The target is the chemotaxis phosphatase CheX-like domain-containing protein from Micrococcales.

Target sequence: MTTLIAGDDVYAIAEELFTAMVDDEPGAVSQWFGDTPAWQVPVVAWVDLHGGWAGRASVTTERATADDLARALLQMGADEPVLEEDLHDAFGEVANVVGGNVKALLPTQGTLGLPQVADHDPGLPGSVLVTEVVLDWRGRPLVLRVRGAA

Starting minibinder sequence: MAEIDRQFFAAQARVKATLGLHPPNNKLAQLLRFKYEKLKAIWKRVSRAVKDGSTTPEKLEEDKEILREKLRTVRNIAAVLEVLAGQ

Computed backbone of the complex, before any changes:
């Protein structure tokens, strides 16, 4: 069974999230039109969806971008060091909110796994990419992905 | 931090109850959820900094004021949603 989770829906979730939680201003993100992102020091946050529809919602970006996101979300100073626990909490919370809003689009019941943060996506065997949205935040890309079971 | 902690836990309970009165796709309820999650993330950072001794009295006072502002935002939205639900 294929659950329709459109890129426009994921983009709208991100726009509301960044407006309300990260930047506290409208227009915080836009669509990325640059070259395909390539990471020097990647960081990925994800949550797994369980139940009637199994999958994963993930956010990938450059580590420096994730640090700035954490500063914005946690109301930290621009040069304030981001501790690993704060990064994990802030970037993981972004994935949790994205995953929760993706879950809300599904017609079936289910649960979210705990948010995970790592320097790479460990993969979800047998999954297919359902949608991918590349955001422009402060001139820097973030990639949101939803994967589901084939 | 004792007073802020009390206010945070009261806000947490209030948000949970308030969100339960509304459909998940209600736009104001979505806003409350997002604002609460921001408040919670900041509260966790500040609490950890205090516990670990990695803050200063000046930084802590700045962080408390940020938390008071976010608490006011959450309480105000929750109050509106309670009125809309007939509470």
């Amino acid at each position: 069974m294929t659950t329709l989770i459109a890129g426009d829906d994921v983009y709208a979730i991100a726009e509301e999230l960044f407006t309300a939680m990260v930047d506290d201003e409208p227009g915080a993100v836009s669509q990325w039109f640059g070259d395909t992102p390539a990471w020097q020091v990647p960081v990925v946050a994800w949550v797994d969806l369980h139940g009637g529809w199994a999958g994963r919602a993930s956010v990938t970006t450059e580590r420096a971008t994730a640090d700035d996101l954490a500063r914005a979300l946690l109301q930290m100073g621009a040069d304030e060091p981001v501790l690993e626990e704060d990064l994990h909490d802030a970037f993981g919370e972004v994935a949790n909110v994205v995953g929760g809003n993706v879950k809300a689009l599904l017609p079936t019941q289910g649960t979210l796994g705990l948010p995970q943060v790592a320097d790479h996506d460990p993969g979800l065997p047998g999954s297919v990419l359902v949608t991918e949205v590349v955001l422009d935040w402060r001139g820097r890309p973030l990639v949101l992905r939803v994967r589901g079971a084939a | 931090m004792a007073e802020i902690d009390r206010q945070f836990f009261a806000a947490q309970a209030r948000v949970k109850a308030t969100l339960g009165l509304h459909p998940p796709n209600n736009k104001l309820a979505q806003l409350l959820r997002f604002k609460y999650e921001k408040l919670k993330a900041i509260w966790k950072r500040v609490s950890r900094a205090v516990k670990d001794g990695s803050t200063t009295p000046e930084k802590l006072e700045e962080d408390k004021e940020i938390l008071r502002e976010k608490l006011r935002t959450v309480r105000n939205i929750a109050a509106v949603l309670e009125v809309l639900a007939g509470q």

All structures and binding outcomes here are computed predictions, not laboratory measurements.

The first candidate makes two substitutions in the binder, p.Leu31Val and p.Arg45Thr. Leu31 only grazes target Ala20, while Arg45 hydrogen-bonds to the target backbone at Leu74 and Gln75 and lies against Leu74, Met76 and Asp86. Predicted binding strength is far lower than for the starting design, which remains the running best. No reliable binding mode emerges. Losing the arginine's contacts is the likelier cause, although the two substitutions are not separated.

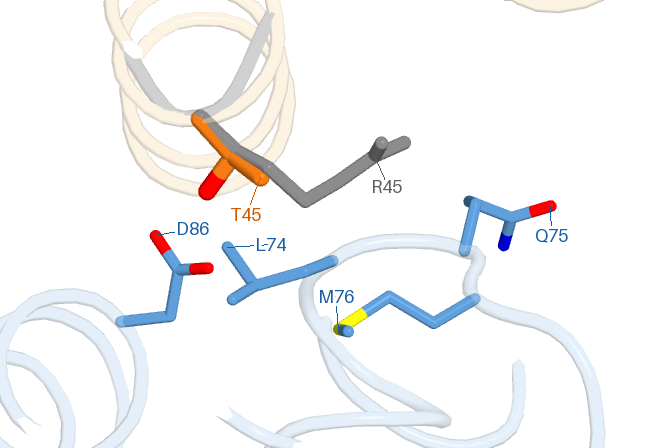
p.Arg45Thr overlaid on the earlier pose, with the old side chain gray, the new one orange, and target Leu74, Gln75, Met76 and Asp86 blue. These views use one predicted model apiece and draw its polar contacts as dashes; the text counts only contacts that most of the models share.

The next candidate changes that same arginine, on binder helix 2, by p.Arg45Tyr alone. It is predicted to underperform the running best by a wide margin and cannot be placed with confidence. A rigid, neutral ring probably cannot reproduce arginine's hydrogen bonds to the target backbone.

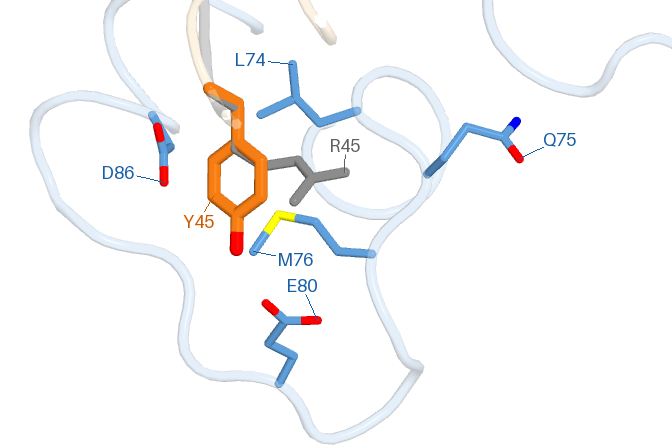
p.Arg45Tyr overlaid on the earlier pose, near target Leu74, Gln75, Met76 and Asp86.

The substitution p.Lys35Arg replaces a lysine that touches target Ala20, hydrogen-bonds to its backbone and forms a salt bridge with Asp24. The variant is modelled as about as good a binder as the running best and is not kept. Arginine preserves these contacts, suggesting that either long, positive side chain serves.

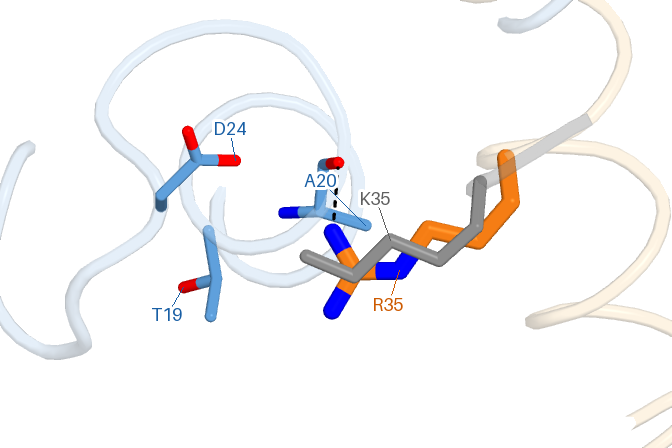
p.Lys35Arg with target Thr19, Ala20 and Asp24.

Binder Lys38 hydrogen-bonds to the target backbone at Met21, Ala72 and Leu73 and pairs with Asp24. Introducing p.Lys38Glu severely compromises predicted affinity, leaving no dependable pose. Glutamate cannot donate those hydrogen bonds and is probably repelled by target Asp24.

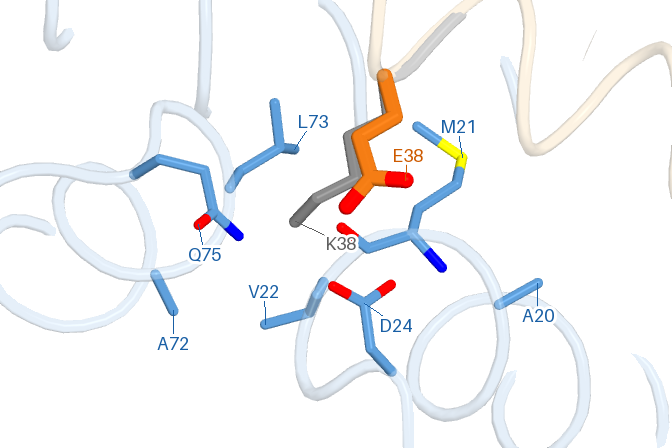
p.Lys38Glu overlaid on the earlier pose, near target Met21, Asp24, Ala72 and Leu73.

Next comes p.Lys44Met, at a lysine that only brushes target Asp89. Computed binding is greatly diminished, and the binder's placement becomes uncertain. So slight a contact does not explain the loss, though positive charge near this acidic surface may matter.

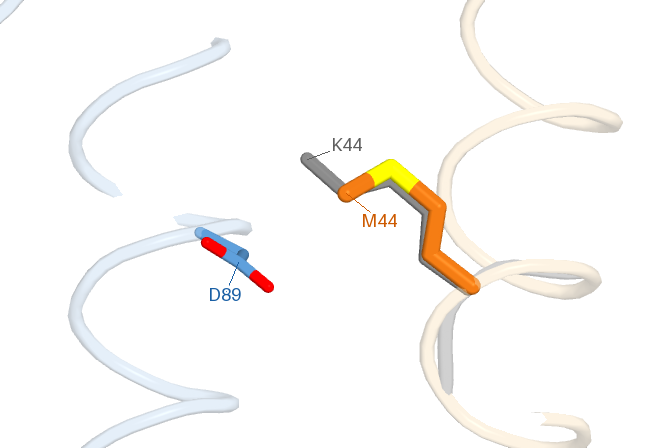
p.Lys44Met overlaid on the earlier pose, near target Asp89.

Binder Glu37 rests on target Met21, close to the like-charged Glu93, while binder Arg45 holds the target backbone. Given p.Glu37Leu and p.Arg45Asn, the binder is expected to bind worse than the running best. It adopts a different pose, with Leu37 against target Asp89 and Glu93 and Asn45 scarcely reaching target Glu80. The shift may reflect loss of the arginine anchor.

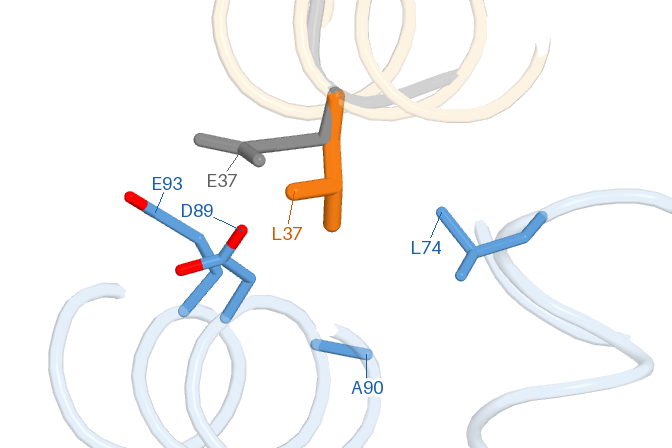
p.Glu37Leu with target Leu74, Asp89, Ala90 and Glu93, the old binder overlaid on the new pose.

Another candidate combines p.Lys27Asn, at a salt bridge to target Glu16, with p.Lys38Tyr, at the lysine bonded to the target backbone and Asp24. Its predicted binding strength is far below that of the running best, and no clear pose forms. Removing both positive charges from acidic partners is a plausible cause, but neither substitution can be singled out.

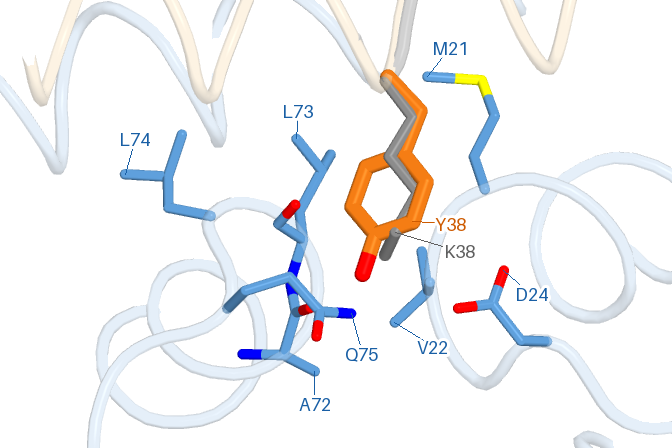
p.Lys38Tyr overlaid on the earlier pose, near target Met21, Asp24, Ala72 and Leu73.

Binder Phe34 sits against target Glu16, Ala20, Met21, Val97 and Asn101. The binder bearing p.Phe34Met is predicted to outperform the running best by a wide margin, and replaces it. Met34 gives up target Asn101, keeps the other contacts and adds Leu17. A flexible hydrophobic chain probably fits this largely nonpolar patch better than a rigid ring.

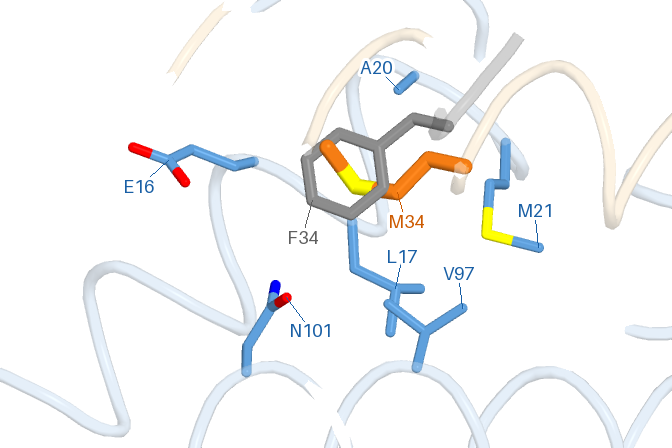
p.Phe34Met with target Glu16, Leu17, Ala20, Met21, Val97 and Asn101.

On this background, p.Ala41Val alters a residue that skims target Leu73, Leu74 and Glu93, and p.Arg45Ala shortens the side chain bonded to target Leu74. The variant is modelled as a worse binder than the running best. Val41 fits against target Leu73, Leu74, Asp89, Ala90 and Glu93, while Ala45 touches only Leu74, without a hydrogen bond. The added packing apparently does not make up for the arginine.

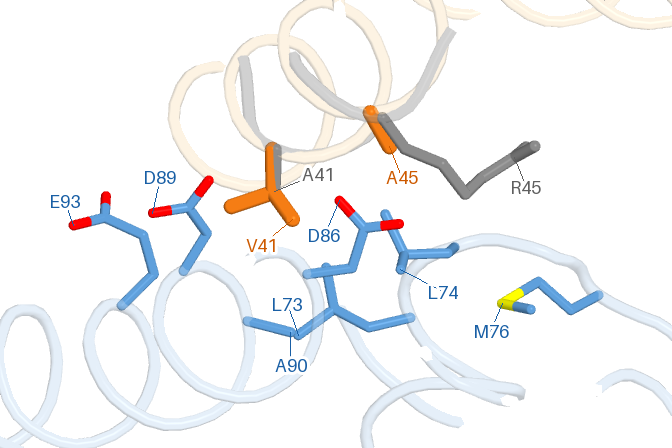
p.Ala41Val and p.Arg45Ala with target Leu73, Leu74, Met76, Asp86, Asp89 and Glu93.

The substitution p.Arg45Ile again replaces the arginine lying against target Leu74, Met76 and Asp86. Predicted affinity is badly compromised, with no trustworthy pose. Hydrophobic bulk alone seems insufficient here.

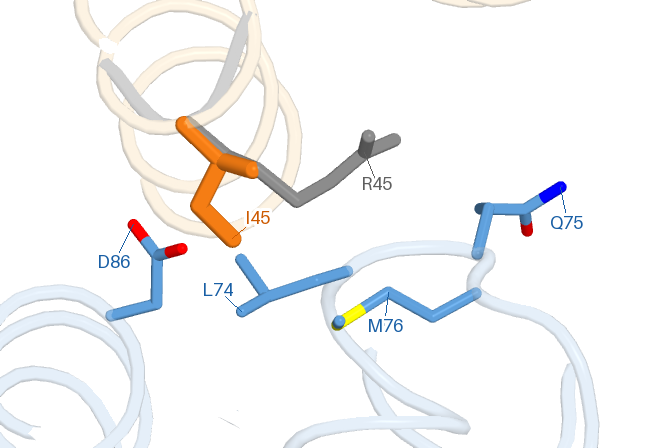
p.Arg45Ile overlaid on the earlier pose, near target Leu74, Gln75, Met76 and Asp86.

Here p.Arg33Asn and p.Lys70Glu are examined together. Arg33 lightly contacts target Asn96, Gly100 and Leu112, while Lys70, on binder helix 3, pairs with target Asp24 and leans on Gln75. Computed binding is enhanced, and both substitutions join the running best. Asn33 grazes target Val97, Glu70 hydrogen-bonds to target Gln75, and binder Glu37 gains a hydrogen bond to target Asn96. These bonds may outweigh the lost salt bridge, though the credit cannot be divided.

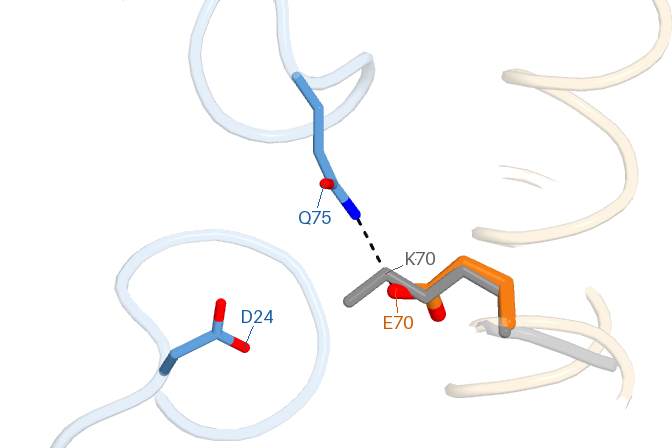
p.Lys70Glu with target Asp24 and Gln75.

Binder Ala41 just reaches target Leu73, Leu74 and Glu93, and binder Lys59 forms a salt bridge with target Glu80. Given p.Ala41Leu and p.Lys59Gln, the binder is expected to bind far worse. Leu41 meets target Asp89, Ala90 and Glu93, while Gln59 makes no lasting contact. Nonpolar bulk beside acidic groups, the lost salt bridge, or both could be responsible.

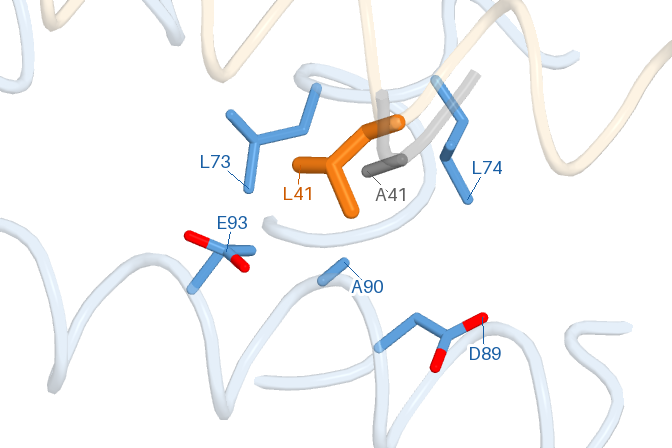
p.Ala41Leu with target Leu73, Leu74, Asp89, Ala90 and Glu93.

The pair p.Lys40Ile and p.Arg45Lys changes a lysine that bridges to target Glu93 and the arginine bonded to target Leu74. Predicted binding strength is far lower than for the running best, and the pose is unresolved. Positive charge alone may not replace arginine's broad hydrogen-bonding group, although losing Lys40 could also contribute.

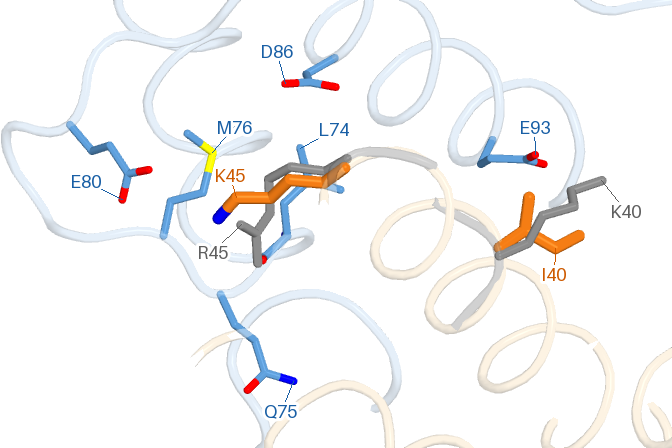
p.Arg45Lys and p.Lys40Ile overlaid on the earlier pose, near target Leu74, Met76, Asp86 and Glu93.

Binder Arg48 lies along target Glu85 and forms salt bridges with Asp86 and Asp89. The binder bearing p.Arg48Ile is predicted to fall far short of the running best and finds no convincing placement. This acidic cluster probably needs a positive partner.

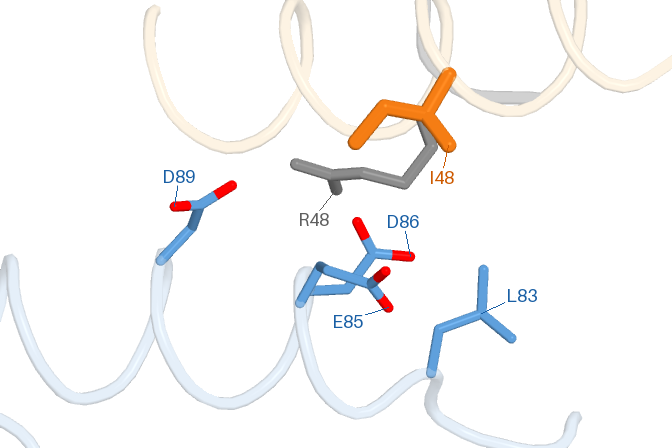
p.Arg48Ile overlaid on the earlier pose, near target Leu83, Glu85, Asp86 and Asp89.

Next, p.Met34Asn changes the residue seated among target Glu16, Leu17, Ala20, Met21 and Val97, and p.Ile66Thr changes one resting on target Gln75. The variant is modelled as a much worse binder than the running best, with no reliable pose. Both side chains become smaller and more polar, so lost packing at either site could explain it.

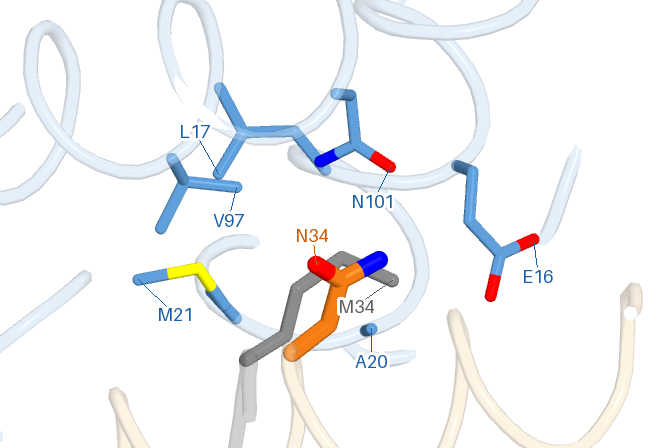
p.Met34Asn with target Glu16, Leu17, Ala20, Met21 and Val97.

Binder Glu37 now touches target Val97 and the like-charged Glu93 and hydrogen-bonds to Asn96, while Ser54, in a binder loop, has no stable contact. Together, p.Glu37Lys and p.Ser54Arg improve predicted affinity, giving a new running best. Lys37 forms a salt bridge with target Glu93 and retains the Asn96 bond, and Arg54 reaches target Leu83. Relieved repulsion and the added loop contact may both help.

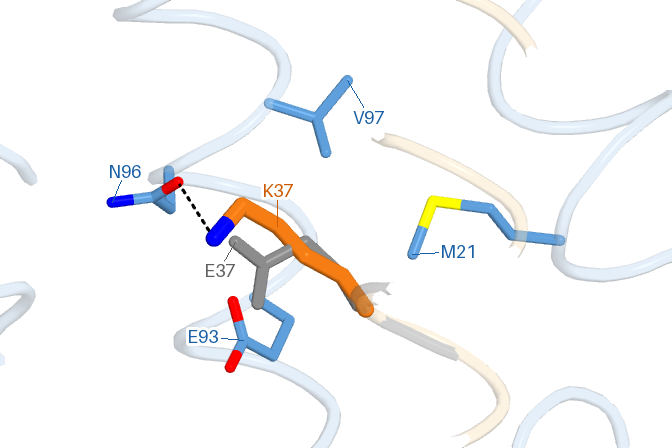
p.Glu37Lys with target Met21, Glu93, Asn96 and Val97.

The following candidate carries p.Lys40Leu, at a lysine that now only brushes target Glu93, and p.Ile66Met, at the contact with target Gln75. Computed binding is essentially unaffected, and neither is kept. Each new side chain makes its predecessor's contact, suggesting some tolerance at both positions.

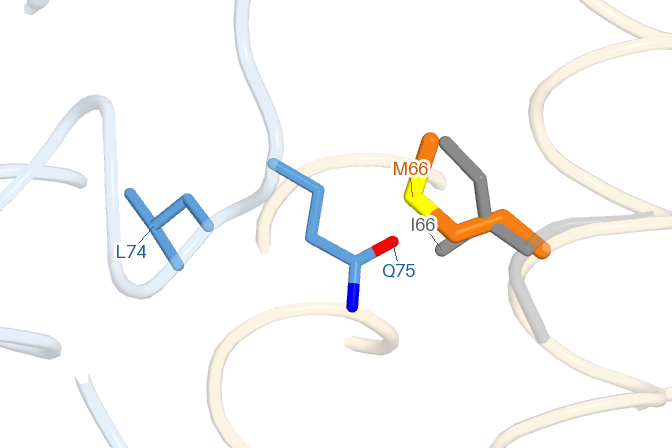
p.Ile66Met with target Leu74 and Gln75.

Binder Ala11, on helix 1, has no consistent target contact, and binder Asn25 only skims target Ala104. Given p.Ala11Leu and p.Asn25Ser, the binder is expected to bind much like the running best, which stands. Contacts at both positions are unchanged, and presumably contribute little.

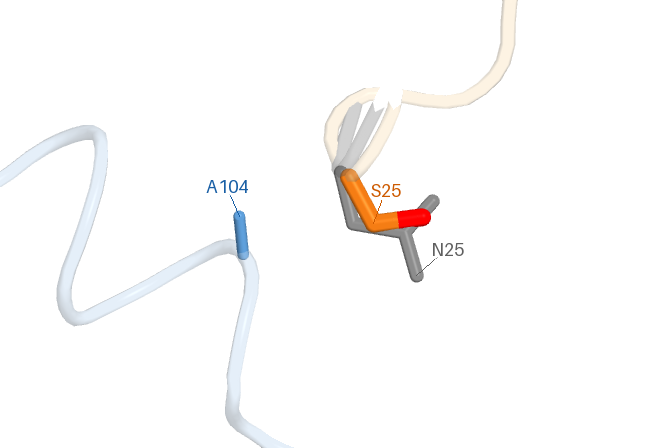
p.Asn25Ser with target Ala104.

The substitutions p.Lys37Gln and p.Glu70Asn replace the lysine bonded to target Glu93 and Asn96 and the glutamate bonded to target Gln75. Predicted binding strength is about level with the running best, which is retained. Gln37 still touches target Glu93 but loses the salt bridge and hydrogen bond, while Asn70 keeps the bond to target Gln75. Avoiding negative charge at position 37 may therefore matter more than forming a salt bridge.

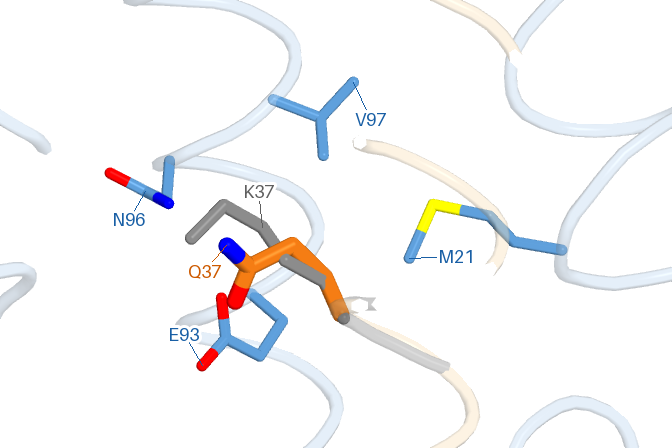
p.Lys37Gln with target Met21, Glu93, Asn96 and Val97.

The best design overall carries p.Arg33Asn, p.Phe34Met, p.Glu37Lys, p.Ser54Arg and p.Lys70Glu. It is predicted to bind far better than the starting design, with a confidently modelled interface.

Final sequence: MAEIDRQFFAAQARVKATLGLHPPNNKLAQLLNMKYKKLKAIWKRVSRAVKDGRTTPEKLEEDKEILREELRTVRNIAAVLEVLAGQ

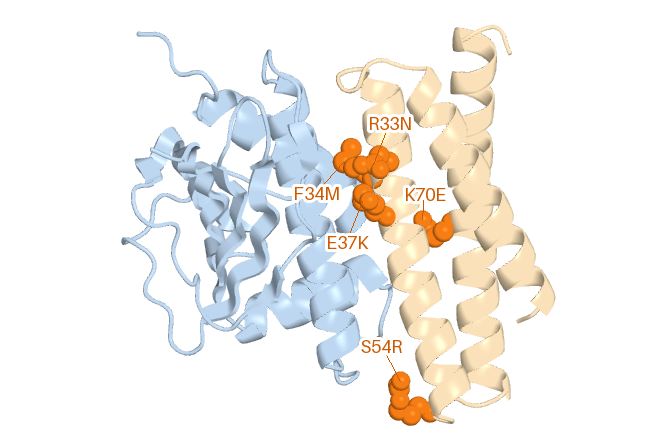
The final complex, with the target pale blue, the binder pale orange and side chains that differ from the start as orange spheres.

The predictions favor a binder whose helix 2 combines hydrophobic packing with a row of positive side chains. Methionine at position 34, against target Leu17, Ala20, Met21 and Val97, gives the one gain traceable to a single substitution. Arginine is favored at 45, for the backbone of target Leu74, and at 48, for target Asp86 and Asp89. Lysine is favored at 38, beside target Met21, and at 44, which pairs with target Asp89 in the final model.

Evidence from paired substitutions is less certain. It favors lysine or glutamine at binder position 37, a hydrogen-bonding partner for target Gln75 at 70, isoleucine or methionine at 66, and possibly arginine at 54. It also argues for leaving binder Lys27, Ala41 and Lys59 in place.

The predictions weigh most heavily against replacing binder Arg45, making position 38 acidic, or making 44 or 48 nonpolar. A short polar residue at 34 and extra bulk at 41 appear only in poorer candidates, though neither is tested alone.